The target was a heme-binding protein from Hyphomicrobiales.

Target sequence: MDEINYDDVRAAIEVTRSKAQEIGRAFSMAILDSGRNLIAFARLPGAPLGTIEAAQGKAYAAASLGMATQDIDPLVQPGAALYGMPQAHHHPFITFGGGIPFRRGGRLCGAVGVSGGSLDEDIAMATAAVRSLEQAD

Starting binder sequence: MTIQEAARMALDRMYELLANGEVDYDNDDIIIEILRDEDGEVVGYMIEVIDEDGNETFYYHYENQ

A model of the two together, with the target as the first chain:
């Protein structure tokens, strides 16, 4: 399956860098396929090391449920229907904002996770990457 | 090789490069991509390090190396 190629990955990284520059943030970004496997990763200079795992965990959660992590988050709080879902995984499963699935032709192709700014900033950066991945051939 | 093996090796290699100073924590970009052959089989990974002057250094691993 050749839905996401090298040029797609590079384009997504570049648009995310531009967004990060606009808001003044360094970040880590993970791109996972629909099986939740890492296909690409990027880290800007100075992004804290914890962003490496956080970006991957956000993408993992988003790909697992086909939902943006900001939408998963209320479902996994104490008392919510999916409380305990993050702990059911043997991979970091991070549900605060910044993880977003991407689709082509209605089909889930994977997810992007971004960490390095505020949650709103991470969402904005991940959104830019996802729009690029969804618009590519 | 499996994509999980390639990803684990790539991330481990990135941490090693940070620890040994081949990637500058404050000044270098890092990009990782999992490599596939023409049949779609995962064959390894690539790490690209871009310094502040735009110079690129590449670290490759292929299953048969």
């Amino acid at each position: 399956m050749d839905e996401i190629n090298y040029d797609d990955v590079r384009a997504a990284i570049e648009v995310t860098r531009s967004k990060a520059q606009e808001i003044g943030r360094a970040f880590s970004m993970a791109i996972l396929d629909s099986g939740r496997n890492l296909i690409a990763f990027a880290r800007l200079p100075g992004a804290p090391l914890g962003t490496i795992e956080a970006a991957q965990g956000k993408a993992y959660a988003a790909a697992s449920l086909g939902m943006a992590t900001q939408d998963i988050d209320p479902l996994v709080q104490p008392g919510a229907a999916l409380y305990g879902m993050p702990q059911a995984h043997h991979h970091p499963f991070i549900t605060f904002g910044g993880g977003i699935p991407f689709r082509r032709g209605g089909r889930l192709c994977g997810a992007v996770g971004v960490s390095g700014g505020s949650l709103d900033e991470d969402i904005a950066m991940a959104t830019a990457a996802v729009r690029s991945l969804e618009q590519a051939d | 090789m499996t994509i999980q093996e390639a990803a684990r090796m790539a991330l481990d290699r990135m941490y090693e490069l940070l620890a040994n100073g081949e990637v500058d924590y404050d000044n270098d970009d890092i990009i990782i991509e999992i490599l596939r052959d023409e049949d779609g089989e995962v064959v390894g990974y690539m790490i690209e390090v871009i310094d502040e002057d735009g110079n690129e250094t590449f670290y490759y691993h292929y299953e048969n190396q």

Every structure and binding effect described here came from computational prediction, and none was measured.

## Mutant 1: the first strand

The substitutions p.Ile30Leu + p.Ile34Leu were predicted to destabilize the complex. Both binder positions kept their backbone hydrogen bonds, to target Arg43 and Ile39 respectively, and Leu30 added packing against target Phe41. The contacts did not explain the loss, although β-branched isoleucine generally suits a strand better than leucine.

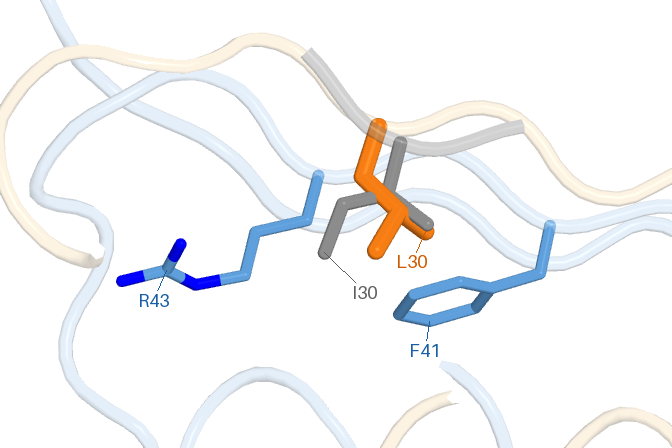
Close-up of p.Ile30Leu near target Phe41 and Arg43, with the old side chain gray, the new one orange and target residues blue. Only one of the repeated predictions is pictured each time, with dashes for its possible hydrogen bonds; a bond that most other predictions lack is treated as absent in the text.

## Mutant 2: the first helix

With p.Ile3Leu + p.Ala7Met, the prediction was a strongly destabilized complex. Both new side chains reached target Ile39, and Met7 also met target Ala40. However, binder Ile34 lost its backbone hydrogen bond to Ile39, and binder Leu11 left target Gln56. The added bulk may have disturbed the strand pairing.

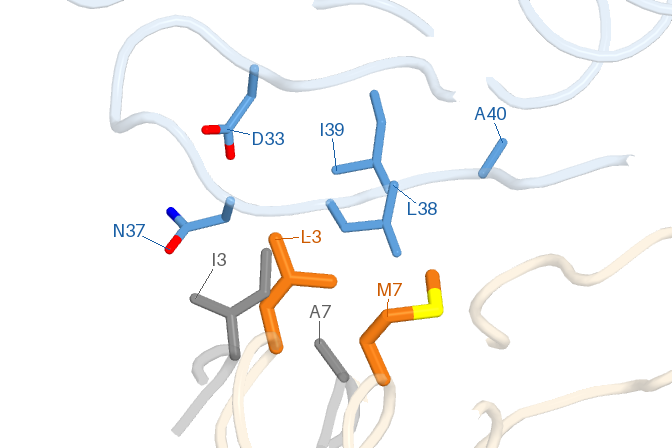
The p.Ile3Leu + p.Ala7Met site beside target Asn37, Leu38, Ile39 and Ala40.

## Mutant 3: helix and loop

The pair p.Met14Leu + p.Tyr25Phe was predicted to destabilize the complex severely. In the binder's helix, Met14 had packed against target Phe41 and Ile52, whereas the shorter leucine only grazed Phe41. In the loop, Phe25 gained target Pro48 but lost its packing and backbone bond with target Gly46. Either change could have been responsible.

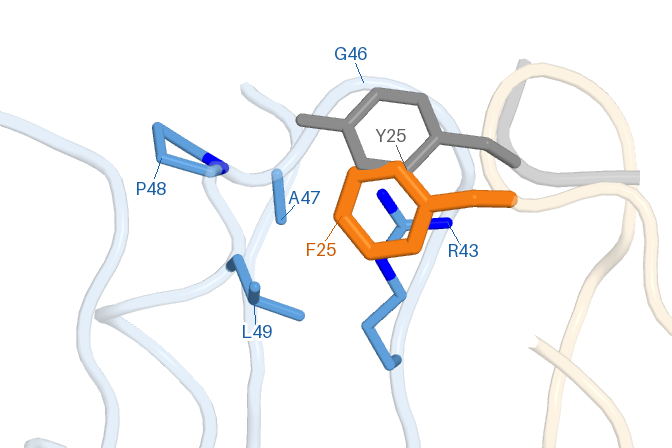
The p.Tyr25Phe site with target Arg43 and Gly46 through Leu49.

## Mutant 4: position 34

On its own, p.Ile34Tyr was predicted to destabilize the complex greatly. The binder's isoleucine had both paired with and packed against target Ile39, but the tyrosine could not be placed reliably. A large ring may not have fitted there.

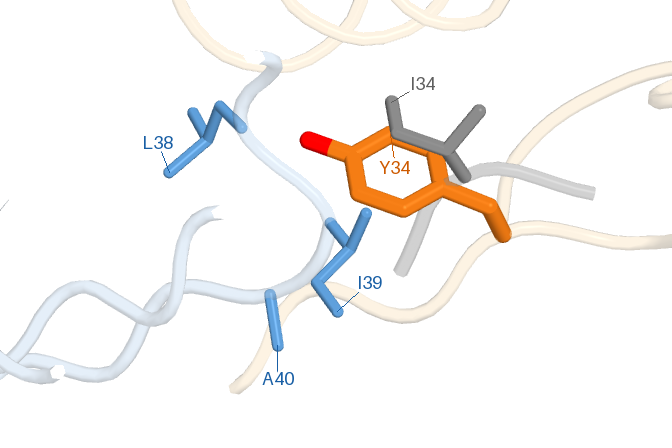
The p.Ile34Tyr site near target Leu38, Ile39 and Ala40.

## Mutant 5: position 7

Tested alone, p.Ala7Met was predicted to destabilize the complex. Alanine had touched target Leu38, and methionine extended to target Ile39 and Ala40, while binder Leu11 again lost target Gln56. Despite the extra contacts, this helix position appeared to prefer a small side chain.

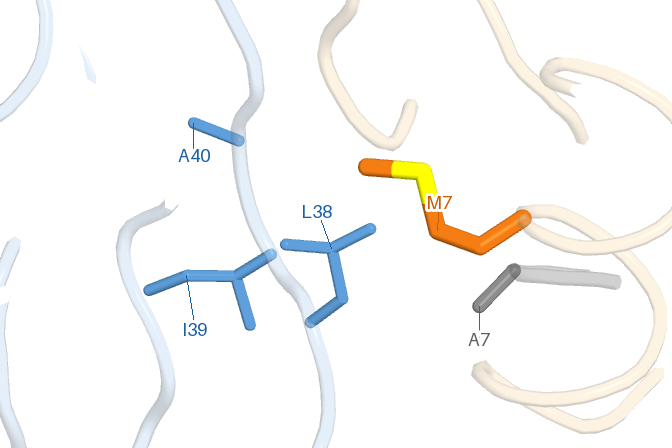
The p.Ala7Met site against target Leu38, Ile39 and Ala40.

## Mutant 6: loop and strand

A large destabilization was predicted for p.Asp28Phe + p.Ile31Met. In the binder, Phe28 made a backbone hydrogen bond to target Arg43, and Met31 packed on target Ile13, where both original residues had made only glancing contact. Binder Tyr25, however, lost its packing on Arg43 and its hold on target Gly46, so a rearranged loop may have outweighed the gains.

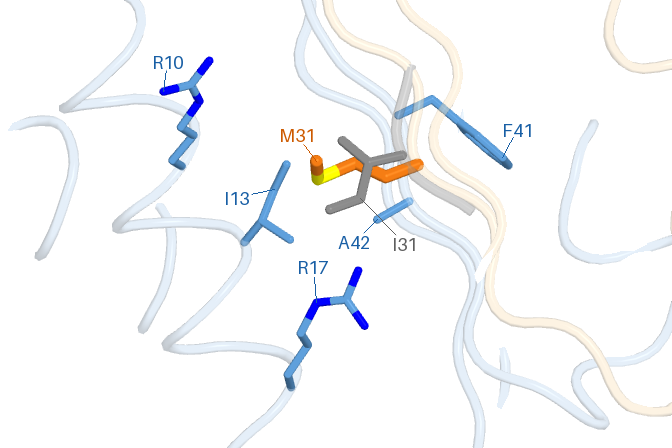
The p.Ile31Met site among target Arg10, Ile13, Arg17, Phe41 and Ala42.

## Mutant 7: positions 31 and 33

The combination p.Ile31Tyr + p.Glu33Asp was predicted to destabilize the complex. On the binder's strand, Tyr31 packed against target Ile13 and Ala42 and hydrogen-bonded to target Arg17, while Asp33 added a salt bridge to target Arg10. Binder Tyr25 stopped packing on target Gly46, but the contacts offered no clear explanation.

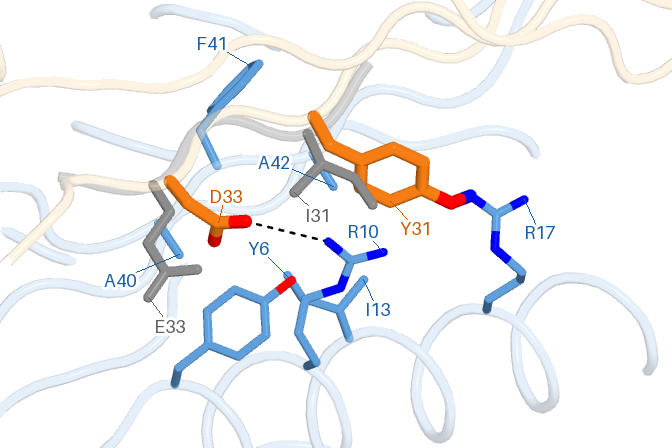
The p.Ile31Tyr + p.Glu33Asp site with target Tyr6, Arg10, Ile13, Arg17 and Ala42.

## Mutant 8: positions 27 and 48

Predicted stability was essentially unchanged by p.Asn27Ser + p.Glu48Asp, and the parent sequence stayed. Binder loop position 27 only brushed target Pro45 either way. On the second strand, the shorter Asp48 lost the salt bridge to target Arg10, which seemed dispensable in this setting.

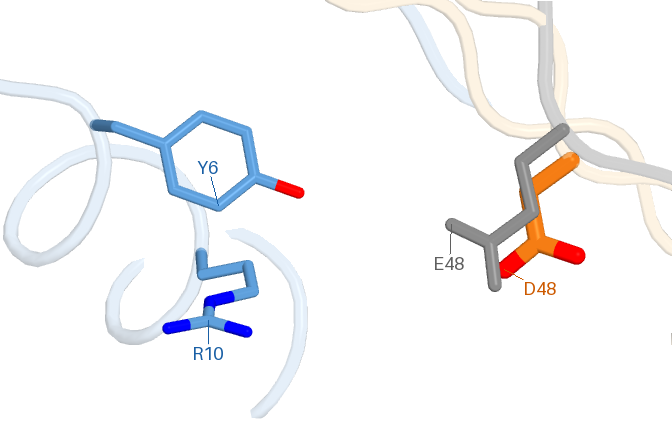
The p.Glu48Asp site near target Tyr6 and Arg10.

## Mutant 9: helix, loop and strand

Together, p.Leu11Met + p.Asp28Thr + p.Glu33Met were predicted to stabilize the complex, and this mutant became the parent sequence. Binder Met11 kept target Leu38 and exchanged target Gln56 for Phe41. Binder Met33 packed on target Val9 as well as Tyr6, while Thr28 remained peripheral. Flexible, nonpolar side chains plausibly suited these hydrophobic patches, though no substitution could be credited individually.

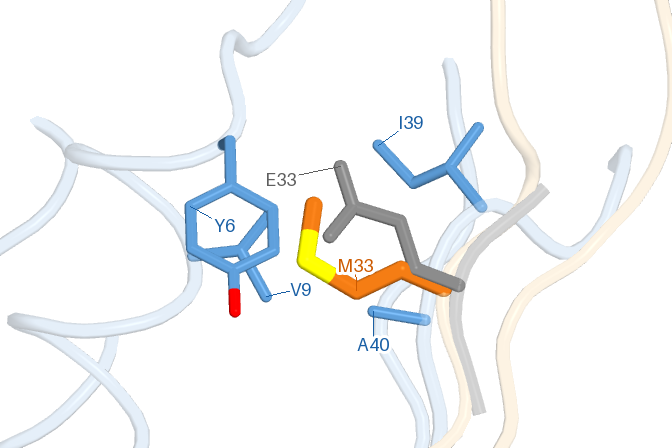
The p.Glu33Met site with target Tyr6, Val9, Ile39 and Ala40.

## Mutant 10: positions 11, 28 and 33

For p.Met11Phe + p.Thr28Asp + p.Met33Glu, the model predicted strong destabilization. Two of these restored starting residues, with binder Glu33 giving up target Val9 and bridging to Arg10. Binder Phe11 additionally reached target Ile52 and Gln56, but binder Met14 and Ile34 lost their packing on target Phe41 and Ile39. The ring may have crowded its neighbours.

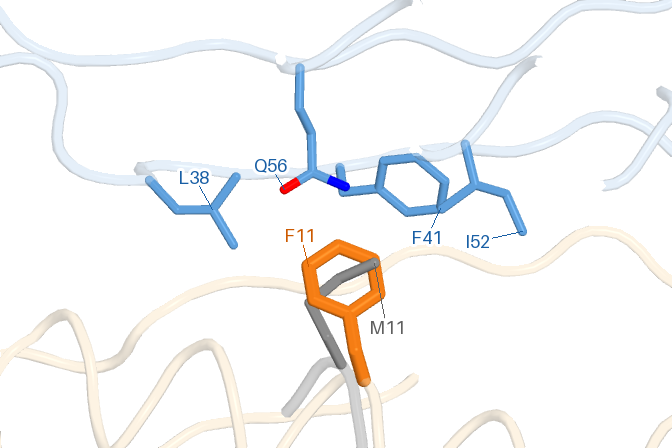
The p.Met11Phe site among target Leu38, Phe41, Ile52 and Gln56.

## Mutant 11: positions 3, 4 and 33

The substitutions p.Ile3Val + p.Gln4Glu + p.Met33Leu were predicted to destabilize the complex. In the binder, Val3 and Leu33 kept their predecessors' partners, but Glu4 lost the hydrogen bond to target Asn37, and Met11 left target Leu38. A looser hold by the helix was one possible cause.

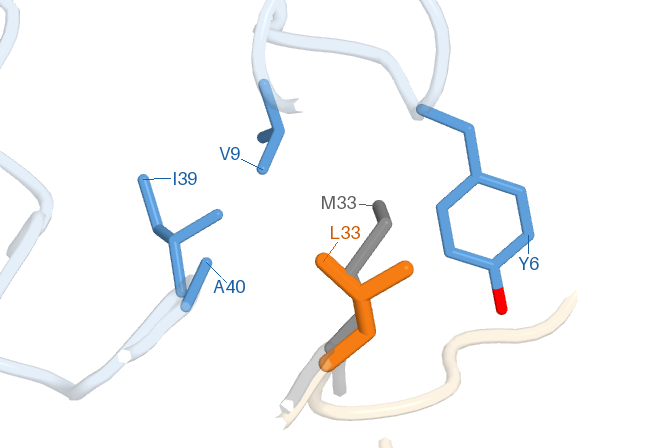
The p.Met33Leu site with target Tyr6, Val9, Ile39 and Ala40.

## Mutant 12: position 29

Introducing p.Asp29Pro was predicted to destabilize the complex. At the start of the binder's first strand, proline kept the packing on target Pro45 but could not form the salt bridge to target Arg17. The missing charge probably mattered, and proline's rigid backbone may have contributed.

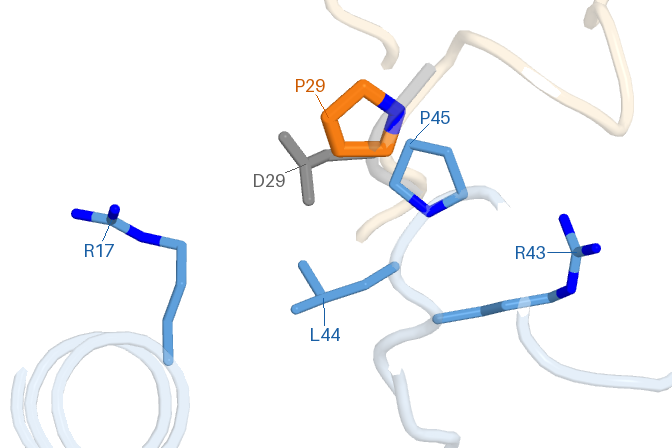
The p.Asp29Pro site near target Arg17, Arg43, Leu44 and Pro45.

## Mutant 13: position 25

By itself, p.Tyr25Phe left predicted stability about the same and was not kept. Phenylalanine lost hydrogen bonds to target Arg43 and Ala47, but retained packing on target Arg43 and Leu49 and the backbone bond to Gly46. The hydroxyl thus seemed optional, casting suspicion on p.Met14Leu in mutant 3, although the parent sequence had since changed.

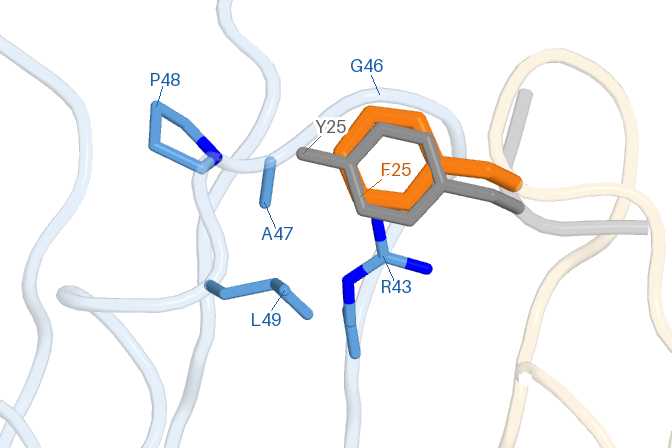
The p.Tyr25Phe site beside target Arg43, Gly46, Ala47 and Leu49.

## Mutant 14: position 28

Destabilization of the complex was predicted for p.Thr28Lys. Both binder residues merely skimmed target Arg43, Leu44 and Pro45, so the contacts gave no explanation. A positive charge near Arg43 may have been unfavourable.

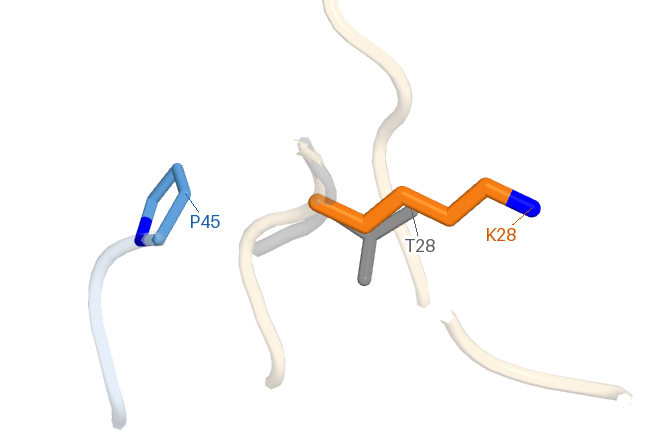
The p.Thr28Lys site next to target Pro45.

## Mutant 15: position 29 again

The substitution p.Asp29Glu was predicted to stabilize the complex and was carried into the parent sequence. Glutamate preserved the salt bridge to target Arg17 and packed on target Leu44 instead of Pro45. Its extra methylene probably let it pair the charge and cover nonpolar surface more comfortably.

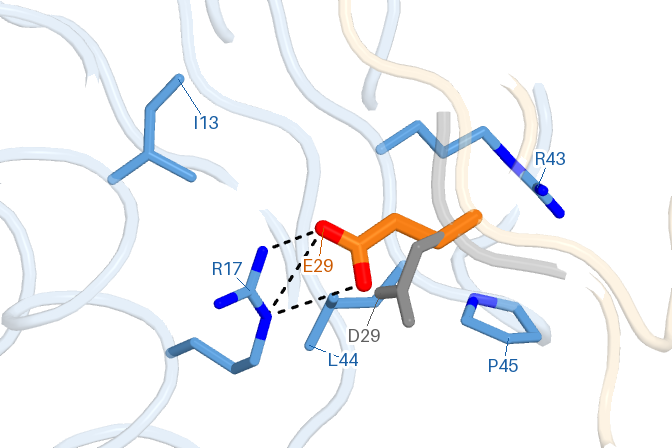
The p.Asp29Glu site with target Arg17, Leu44 and Pro45.

## Mutant 16: positions 32 and 36

Combining p.Ile32Phe + p.Arg36Met was predicted to destabilize the complex. On the binder's strand, Phe32 kept the backbone bond and packing with target Phe41 and added target Leu38, while position 36 stayed marginal. The contacts did not account for the result, though a bulky ring might have strained the packing.

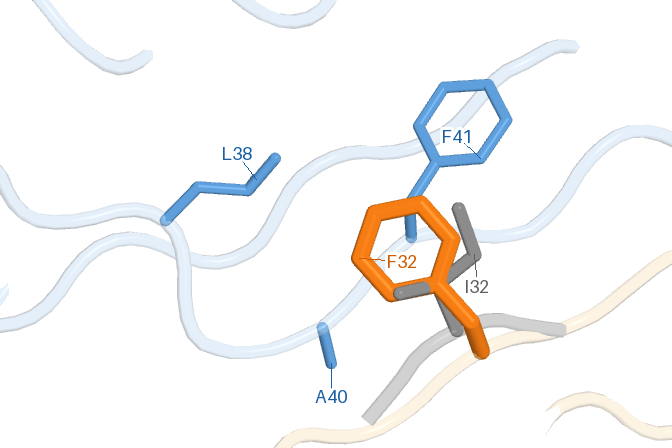
The p.Ile32Phe site against target Leu38, Ala40 and Phe41.

## Mutant 17: positions 28 and 48

The pair p.Thr28Tyr + p.Glu48Asp was predicted to stabilize the complex and entered the parent sequence. Binder Tyr28 made little contact, but Asp48 kept the salt bridge to target Arg10 and added packing and a hydrogen bond with target Tyr6. Binder Ile31, Met33 and Arg36 also gained target Tyr6, Asn5 and Glu3, respectively. Because Asp48 had made no stable contact in mutant 8, its fit apparently depended on the surrounding sequence, and neither substitution earned sole credit.

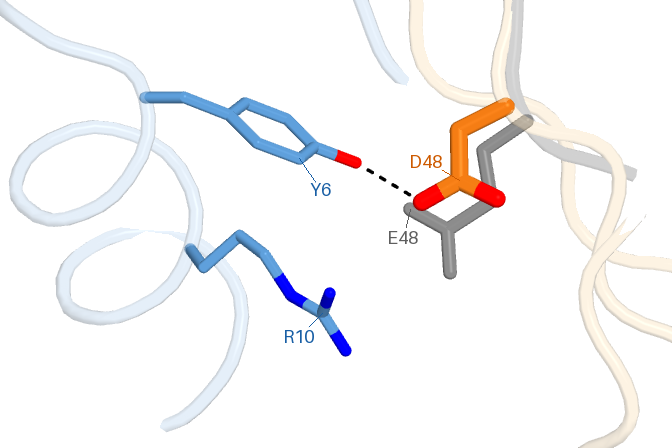
The p.Glu48Asp site with target Tyr6 and Arg10.

## Mutant 18: positions 15, 26 and 29

With p.Tyr15Phe + p.Asp26Asn + p.Glu29Arg, the complex was predicted to be destabilized. Binder Phe15 kept target Ile52 but lost the hydrogen bond to target Glu53, and Asn26 stayed peripheral. Binder Arg29 replaced a salt bridge with a like charge beside target Arg17. Repulsion was a plausible contributor, consistent with the other substitutions at position 29.

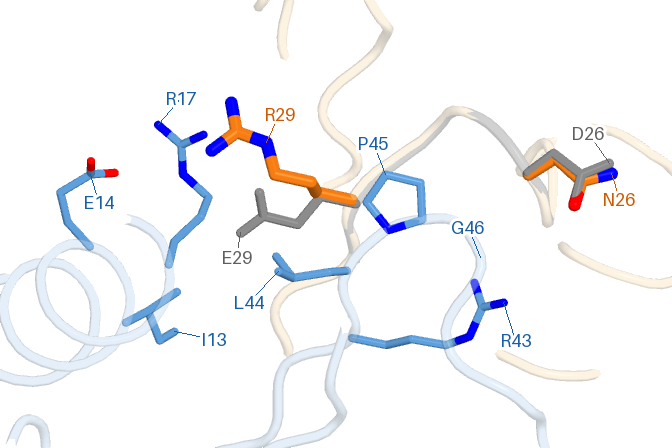
The p.Glu29Arg + p.Asp26Asn site near target Arg17, Leu44, Pro45 and Gly46.

## What the predictions favored

Mutant 17 was the best design, carrying p.Leu11Met + p.Asp28Tyr + p.Asp29Glu + p.Glu33Met + p.Glu48Asp relative to the start. It was predicted to stabilize the complex greatly over the starting binder, with a confidently modelled interface.

Final binder sequence: MTIQEAARMAMDRMYELLANGEVDYDNYEIIIMILRDEDGEVVGYMIDVIDEDGNETFYYHYENQ

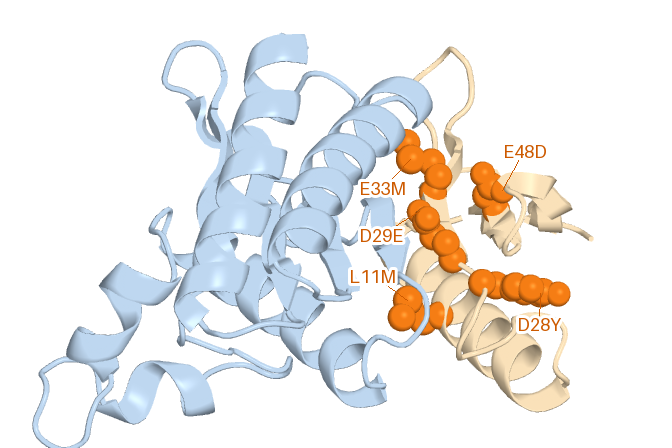
The whole final complex, with the target pale blue, the binder pale orange and side chains differing from the start as orange spheres.

The predictions favored a binder strand whose positions 30, 32 and 34 paired with the backbone of target Arg43, Phe41 and Ile39, with isoleucine at all three. On the binder's helix, they favored a small Ala7 and flexible Met11 and Met14 over target Leu38, Phe41 and Ile52, flanked by hydrogen bonds from binder Gln4 and Tyr15 to target Asn37 and Glu53. Either tyrosine or phenylalanine served at binder position 25, against target Arg43 and Leu49.

The best design also placed nonpolar binder Met33 over target Tyr6 and Val9, and acidic side chains opposite the target's arginines: binder Glu29 at Arg17, and binder Asp48 and Glu56 at Arg10. The predictions argued against bulk at binder positions 7 and 34, lysine at 28 and proline at 29, and less directly against aromatic rings at 11 and 32, leucine at 14 and arginine at 29. Extra contacts alone did not ensure better predicted binding, especially when they came at the expense of existing ones.